# Changing a nanobody against ribosomal RNA methyltransferase D

The target is ribosomal RNA small subunit methyltransferase D from Saprospirales.

Target sequence: MPHTRPTTDIAKEGLFNILQNRIDFSDIKTLDLFGGTGCISYELASRGAGDLTIVEKDAVMHSFIKKNIDMLGIQNCKVIKMDVFNFLNTCSDSFDFIFAGPPYALGSIDELPKIIVQKKLINPDGYFVLEHTPRNKYESFEGFKFVRNYGTTLFSFFTNE

Starting nanobody, numbered sequentially along the chain: EVKLVESGGGLVQPGGSLRLSCAASGRGFSVETMGWYRQTPGKQRDLVAGILEGGVKTYGDSVKGRFTISRDNTKNTVYLQMNSLKPEDTAVYYCAAIVFDYSTRTFDTYWGQGTQVTVSS

Predicted complex (target, then binder):
């Protein structure tokens, strides 16, 4: 029960290899939807992100993330215990980097890029990255830029143009 | 009940190296995050390094490039390899761990008793 879905080390390494060529991590504002273990955000913090928000609705995993933030000395990180879609519905903020790693069984995964792009939650020169399987295809979605494949793990990248 | 036992502290000359170990022992838990802190008299504990079960690492600014954290999940043991030691690294070094307790199904944080590292000219 401690983990809902861990991103593999290979997939995480691949993601950050792409990101380091596209984003300056210094002092960026980040949003991590479906926080899980929080590992994407811990990596962002280590690279200099300055304002991190993690959304995780499971009370046990929310507690785990809060303990990790404290233990790892991460400053300026908010951990919000909320359903992701409720969070997105009420969010009036925008971010330099948004990551979503939803559970594979989530039936509403396709709504994530629609909401995020339509509400213009991505800052100029920023990205939204959605982790998914080959079962989902986003090439025709508004804001879609490209997809990268790391085995059964795909990352689709979106901008607000 | 979880117990953390540090070892490997001691006296070393500047420029030298030292390796700390910390083993988590007990039953009915899984070890998730482990880390090292240090404290000098009159100051707060400072993060030295942390490592998640999956291998994600973080380091305090003053030790980046000189110290390396690692873990052996089969032994529930975390290591700190300290190279290019300076007098400023003199401190009591504490191991910490976040564990998942299977009986309560909660996460708890445990601390070791500390081990002295002295870097003397």
């Amino acid at each position: 029960m401690p983990h809902t879905r861990p991103t593999t080390d290979i997939a995480k390494e691949g993601l950050f290899n792409i990101l380091q060529n596209r984003i300056d991590f210094s002092d960026i504002k980040t949003l991590d939807l479906f926080g899980g273990t929080g590992c994407i955000s811990y990596e962002l913090a280590s690279r200099g992100a300055g304002d991190l928000t993690i959304v995780e609705k499971d009370a046990v995993m929310h507690s785990f993330i809060k303990k990790n933030i404290d233990m790892l000395g991460i400053q300026n990180c908010k951990v919000i215990k909320m359903d992701v879609f409720n969070f997105l519905n009420t969010c009036s903020d925008s971010f330099d980097f948004i990551f979503a790693g939803p559970p594979y069984a989530l039936g509403s995964i396709d709504e994530l890029p629609k909401i995020i792009v339509q509400k213009k939650l991505i800052n100029p020169d920023g990205y939204f990255v959605l982790e998914h399987t080959p079962r989902n295809k986003y090439e025709s979605f508004e804001g879609f830029k490209f997809v990268r494949n790391y085995g059964t793990t795909l990352f689709s990248f979106f901008t607000n143009e | 009940e979880v117990k953390l036992v540090e070892s490997g502290g001691g006296l070393v000359q500047p420029g030298g190296s030292l390796r700390l170990s910390c083993a988590a022992s007990g039953r009915g838990f899984s070890v998730e995050t482990m880390g090292w802190y240090r404290q000098t008299p009159g100051k707060q504990r400072d993060l030295v390094a942390g490592i998640l079960e999956g291998g994600v690492k973080t380091y305090g600014d003053s030790v980046k490039g000189r110290f390396t954290i690692s873990r052996d999940n089969t032994k529930n043991t975390v290591y700190l390899q300290m190279n290019s030691l300076k007098p400023e690294d003199t401190a009591v070094y504490y191991c910490a761990a976040i564990v998942f307790d299977y009986s309560t199904r909660t996460f708890d944080t445990y601390w070791g008793q500390g081990t002295q590292v002295t870097v003397s000219s």

All structures and effects on binding described here are computed predictions, and none is a laboratory measurement.

## Round 1: Position 54 in CDR2

Changing binder glycine 54 to aspartate is neutral in the calculation. Gly54 only grazes target Asp9, whereas Asp54 forms a salt bridge with target Lys12 but also brings its negative charge close to Asp9. Attraction and repulsion may cancel. Elsewhere, binder Phe107 gains contact with target Met61. The starting design remains the running best.

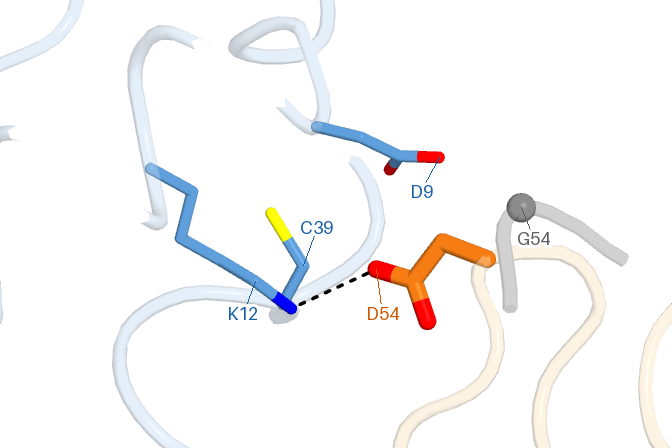
Glycine 54 to aspartate, with the old residue in gray, the new side chain in orange, and target Asp9, Lys12 and Cys39 in blue. Dashes in these pictures mark polar contacts in a single prediction; the text follows the consensus of the predictions, so the two can differ.

## Round 2: Position 56 in CDR2

Binder valine 56 to leucine is favored by the calculation. Val56 rests against target Lys12, while the longer Leu56 lies against target Tyr42, whose aromatic ring is probably a better partner for a hydrophobic side chain. Binder Phe107 again picks up target Met61, although that contact came without benefit in round 1. Leu56 is carried forward.

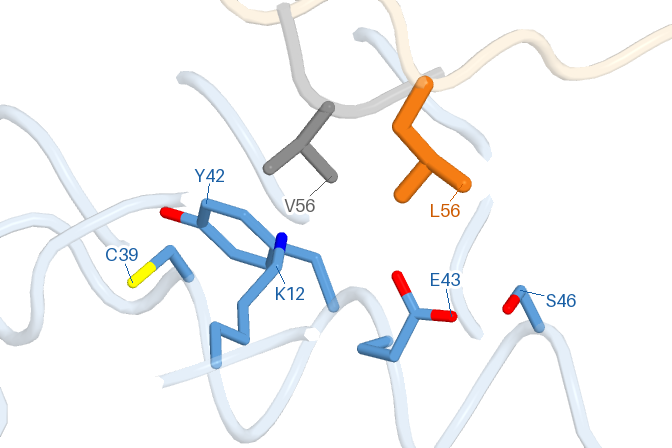
Valine 56 to leucine, shown with target Lys12, Cys39, Tyr42, Glu43 and Ser46.

## Round 3: Position 98 in CDR3

The change is binder isoleucine 98 to threonine, and the calculation strongly disfavors it. Ile98 fits against Phe64, Lys67, Asn68 and Met71 along a target helix, but Thr98 keeps only Lys67. Threonine is smaller and carries a hydroxyl, so it likely leaves a gap and puts a polar group where nonpolar carbon fits well. Ile98 stays.

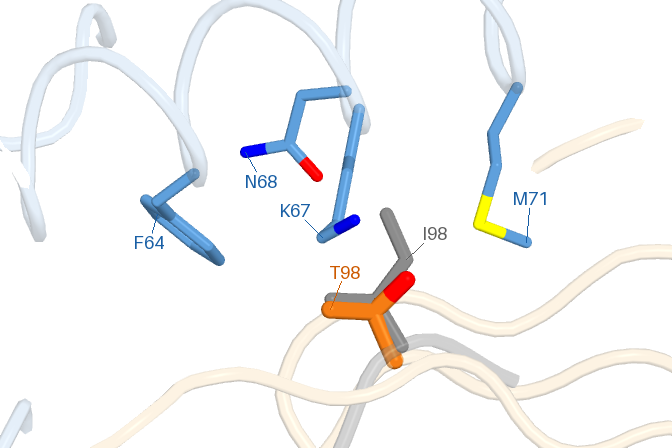
Isoleucine 98 to threonine, beside target Phe64, Lys67, Asn68 and Met71.

## Round 4: Position 51 in CDR2

Binder isoleucine 51 to valine leaves the prediction about level. Ile51 has only a glancing contact with target Leu72, and the shorter Val51 has no consistent target partner, so there seems to be little to lose. Binder Glu32 gains contact with target Met1, with no evident benefit. The running best keeps Ile51.

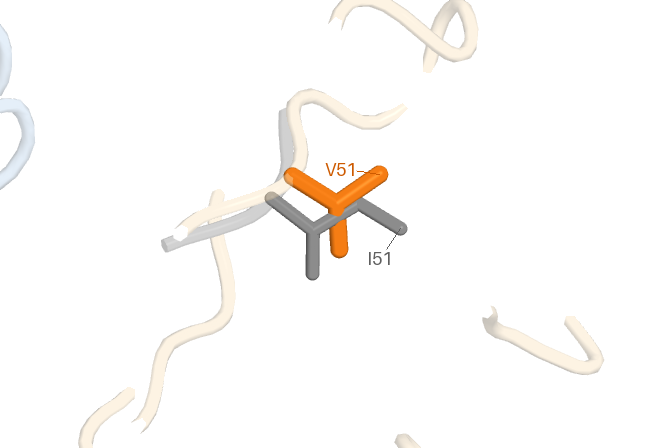
Isoleucine 51 to valine, with no target residue near enough to be drawn.

## Round 5: Position 105 in CDR3

With binder arginine 105 to histidine, the calculation shows no preference. Both side chains merely brush target Val60, which suggests that arginine's length and charge contribute little here. A hydrogen bond appears between binder Thr58 and the backbone of target Leu72 without moving the result. Arg105 is retained.

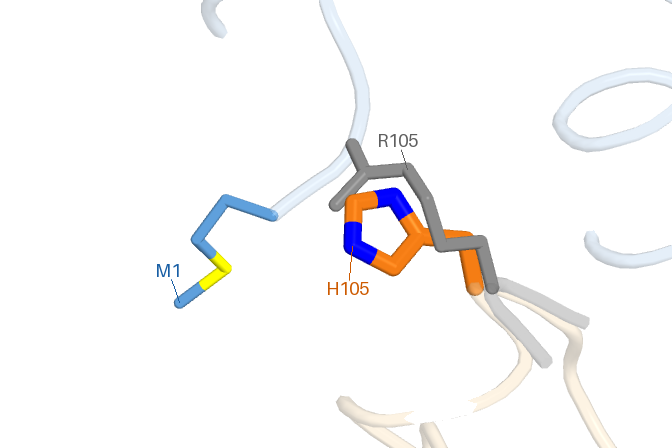
Arginine 105 to histidine, shown with target Met1.

## Round 6: Position 105 in CDR3

Changing binder arginine 105 to glycine is neither favored nor disfavored. The faint contact with target Val60 survives removal of the whole side chain, and binder Glu32 comes to rest against target Pro2. This loop position appears to carry little of the interface. The change is set aside.

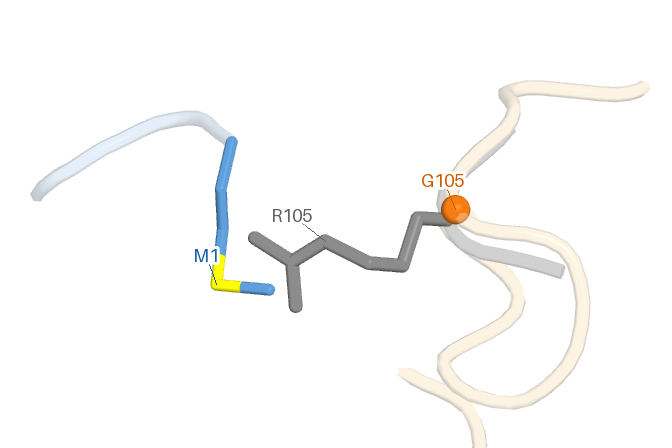
Arginine 105 to glycine, shown with target Met1.

## Round 7: Position 107 in CDR3

Binder phenylalanine 107 to tyrosine comes out about even with the running best. Phe107 contacts target Pro2, Val60, Met61, Phe64 and Lys67. Tyr107 gives up Pro2 and Met61 but holds the rest, while binder Thr58 gains a hydrogen bond to the backbone of target Leu72. The shared aromatic ring probably preserves the packing that matters most. Phe107 remains in place.

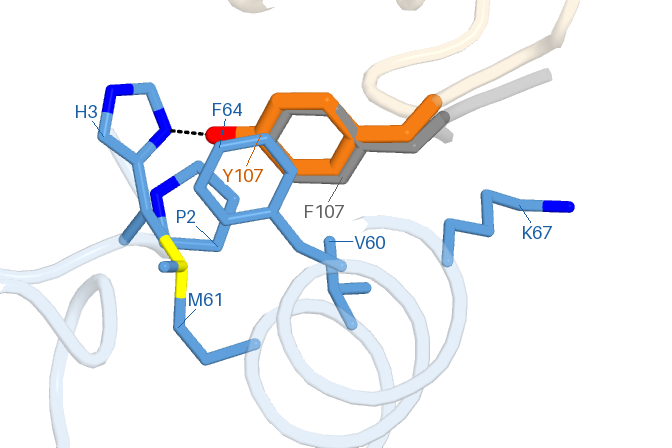
Phenylalanine 107 to tyrosine, among target Pro2, His3, Val60, Met61, Phe64 and Lys67.

## Round 8: Position 108 in CDR3

The change of binder aspartate 108 to asparagine makes no appreciable difference to the calculation. Asp108 is at the edge of contact with target Lys67, and uncharged Asn108 has no lasting contact with the target. Although aspartate and lysine carry opposite charges, this pair seems too loosely associated to matter. Asp108 stays.

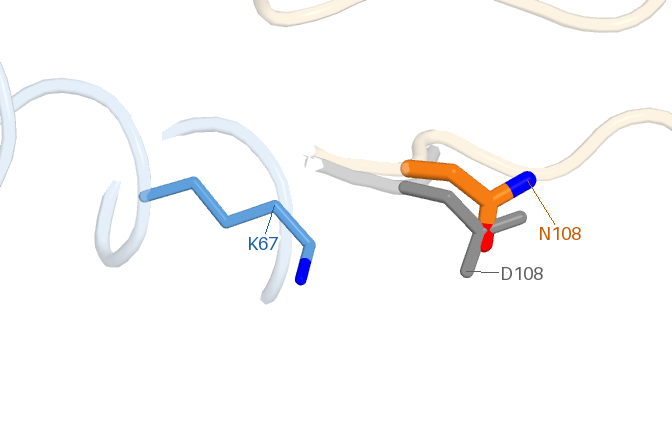
Aspartate 108 to asparagine, near target Lys67.

## Round 9: Position 32 in CDR1

Binder glutamate 32 to leucine is neutral in the calculation. In the running best, Glu32 hydrogen bonds to target His3 and leans on both His3 and Phe64. Leu32 cannot make that bond and instead lies against target Pro2 and Phe64.

Elsewhere, binder Leu47 gains contact with target Met71 and binder Thr58 bonds to the backbone of target Leu72, but binder Tyr37 loses its hydrogen bond to the Met71 backbone. These gains and losses may balance. Glu32 is retained.

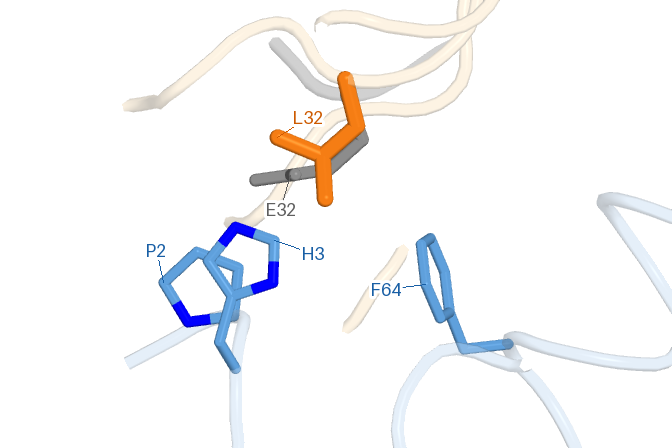
Glutamate 32 to leucine, beside target Pro2, His3 and Phe64.

## Round 10: Position 106 in CDR3

The change is binder threonine 106 to leucine, and the calculation favors it. Thr106 has no stable target contact, whereas Leu106 just reaches target Val60, and binder Glu32 gains contact with target Met1. A more hydrophobic side chain near Val60 may help, but such modest contacts do not fully explain the gain. Leu106 joins Leu56 in the running best.

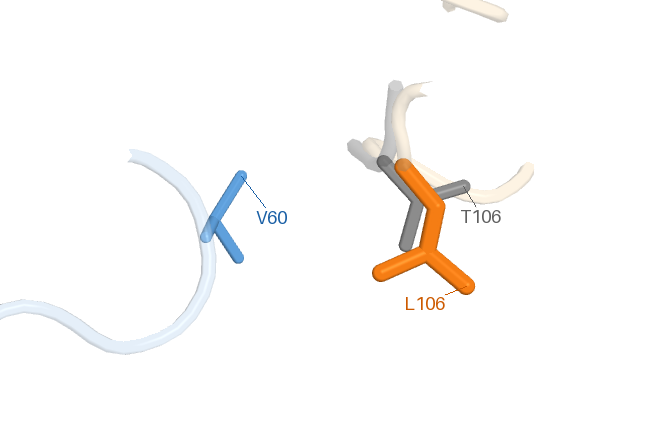
Threonine 106 to leucine, near target Val60.

## Round 11: Position 107 in CDR3

Binder phenylalanine 107 to isoleucine is strongly disfavored by the calculation. Ile107 keeps target Val60, Phe64 and Lys67 but loses Pro2 and Met61, while binder Phe100 gains contact with Val60. Tyrosine lost the same partners without penalty in round 7, so their loss alone is an unlikely cause. More plausibly, a broad, flat ring covers this helix surface in a way that a smaller, branched side chain cannot. Phe107 stays.

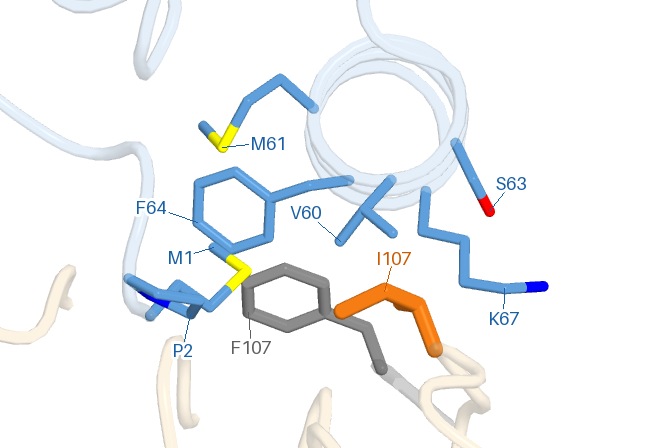
Phenylalanine 107 to isoleucine, with target residues including Pro2, Val60, Met61, Phe64 and Lys67.

## Round 12: Position 50 in CDR2

Changing binder glycine 50 to asparagine is disfavored by the calculation. Gly50 lightly touches target Met71 and Leu72. Asn50 makes fuller contact with Leu72, but the nanobody shifts, and binder Leu52 and Thr58 both lose their hold on that residue. Leu52 gains target Thr37, and binder Leu56 gains target Asp9 and Lys12. The added side chain seems to displace a better arrangement around Leu72, and Gly50 is kept.

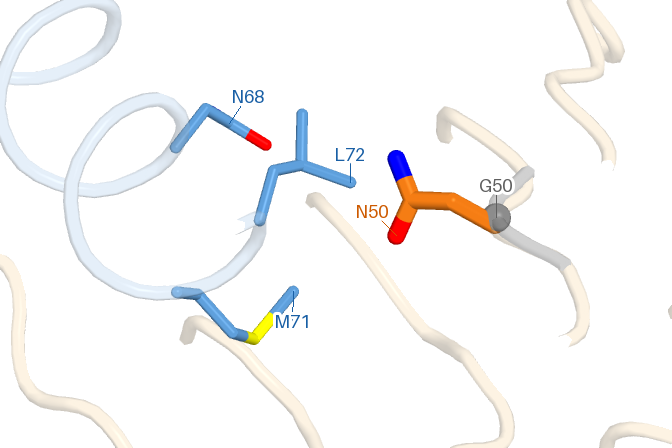
Glycine 50 to asparagine, with the old binder overlaid on the new pose, beside target Asn68, Met71 and Leu72.

## Round 13: Position 50 in CDR2

Binder glycine 50 to tyrosine gives a design that the calculation strongly disfavors. Where glycine only skims target Met71 and Leu72, Tyr50 presses against target Tyr42 and Leu72. The nanobody again moves, separating binder Leu52 and Thr58 from Leu72, while binder Phe107 gains target Ser63. The bulkier replacement carries the larger penalty, which suggests that there is little room here. Gly50 remains.

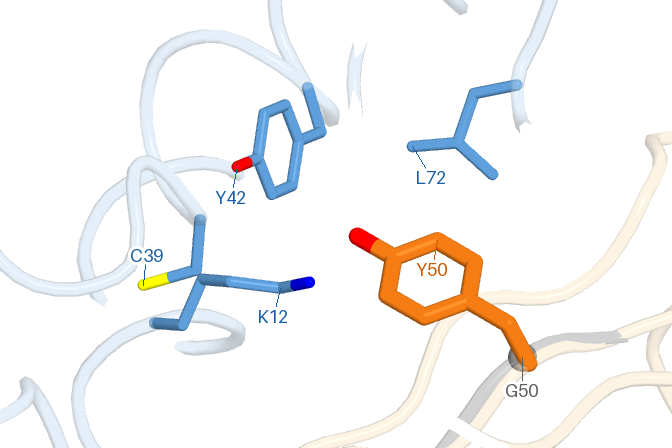
Glycine 50 to tyrosine, with the old binder overlaid on the new pose, beside target Lys12, Cys39, Tyr42 and Leu72.

## Round 14: Position 57 in CDR2

Changing binder lysine 57 to alanine is favored by the calculation. Neither residue makes a persistent contact with the target, so the contacts do not explain the result. Removing a long, charged side chain between binder Leu56 and Thr58 could affect how that segment sits, but this is conjecture. Ala57 is carried forward with Leu56 and Leu106.

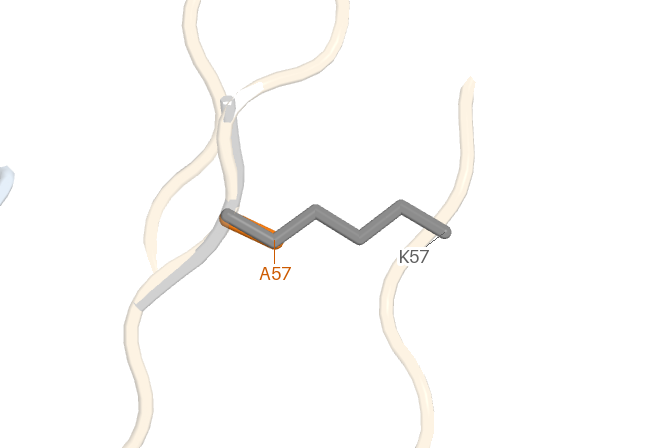
Lysine 57 to alanine, with no target residue close enough to appear.

## Round 15: Position 105 in CDR3

Binder arginine 105 to glutamate leaves the calculation indifferent. In the current running best, Arg105 hydrogen bonds to target His3, whereas Glu105 only grazes target Val60. Losing the bond and reversing the charge bring no clear cost, so the bond is probably dispensable. The running best is unchanged.

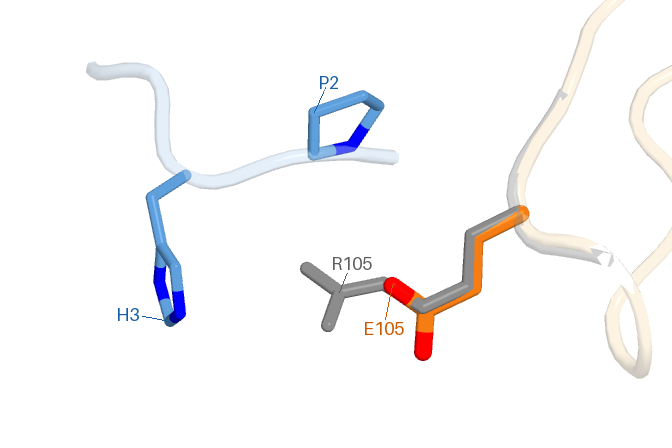
Arginine 105 to glutamate, near target Pro2 and His3.

## Round 16: Position 105 in CDR3

For binder arginine 105 to tyrosine, the computed result is essentially a tie. The hydrogen bond to target His3 gives way to a marginal contact with target Val60. Histidine, glycine, glutamate and tyrosine all fare much like arginine, as expected for a position at the rim of an interface. Arg105 stays.

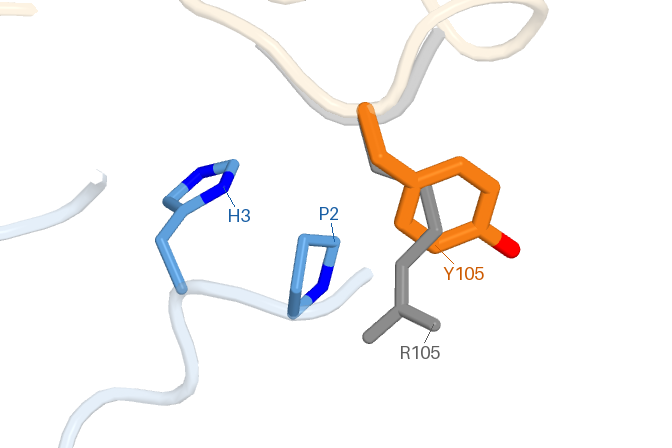
Arginine 105 to tyrosine, near target Pro2 and His3.

## The resulting design

The overall best design carries valine 56 to leucine, lysine 57 to alanine and threonine 106 to leucine. The calculation strongly favors it over the starting nanobody, and its interface is predicted with confidence.

Final sequence: EVKLVESGGGLVQPGGSLRLSCAASGRGFSVETMGWYRQTPGKQRDLVAGILEGGLATYGDSVKGRFTISRDNTKNTVYLQMNSLKPEDTAVYYCAAIVFDYSTRLFDTYWGQGTQVTVSS

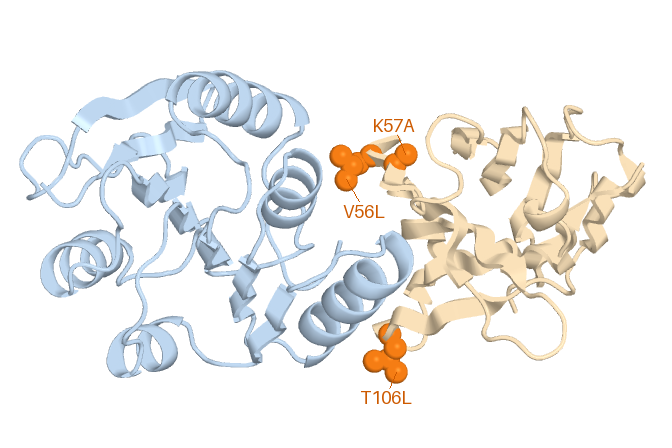
The whole final complex, with the target in pale blue, the binder in pale orange and the side chains that differ from the start as orange spheres.

## What this target wants from a binder

The predictions favor hydrophobic coverage of the target's helical surface from Val60 to Leu72. Binder Ile98 sits against target Phe64, Lys67, Asn68 and Met71, and binder Phe107 covers target Met1, Val60, Met61, Phe64 and Lys67. Position 98 appears to need nonpolar bulk and position 107 an aromatic ring, either phenylalanine or tyrosine.

Around target Met71 and Leu72, the modelled interface draws on binder Thr33, Leu52 and Thr58 and the framework residues Tyr37 and Leu47. Thr33 hydrogen bonds to target Asn68, and Thr58 to the backbone of Leu72. These binder residues are never changed, so their importance is inferred from contacts. Glycine at binder position 50 seems to leave Leu52 and Thr58 room to reach Leu72.

The favored changes lie around this core. Leucine is preferred over valine at binder position 56, where it first meets target Tyr42 but lies against Glu43 and Ser46 in the final model, so its reach may matter more than any one partner. Leucine at 106 and alanine at 57 are also favored, for reasons the contacts leave uncertain. Binder position 105 accepts varied chemistry, and the changes tried at 32, 51, 54 and 108 are neutral, even when they add a salt bridge or remove a hydrogen bond.

The predictions argue against a small polar residue at binder position 98, a branched aliphatic residue in place of the ring at 107, and added bulk at 50. They favor keeping that closely fitted core intact and making changes around its edges.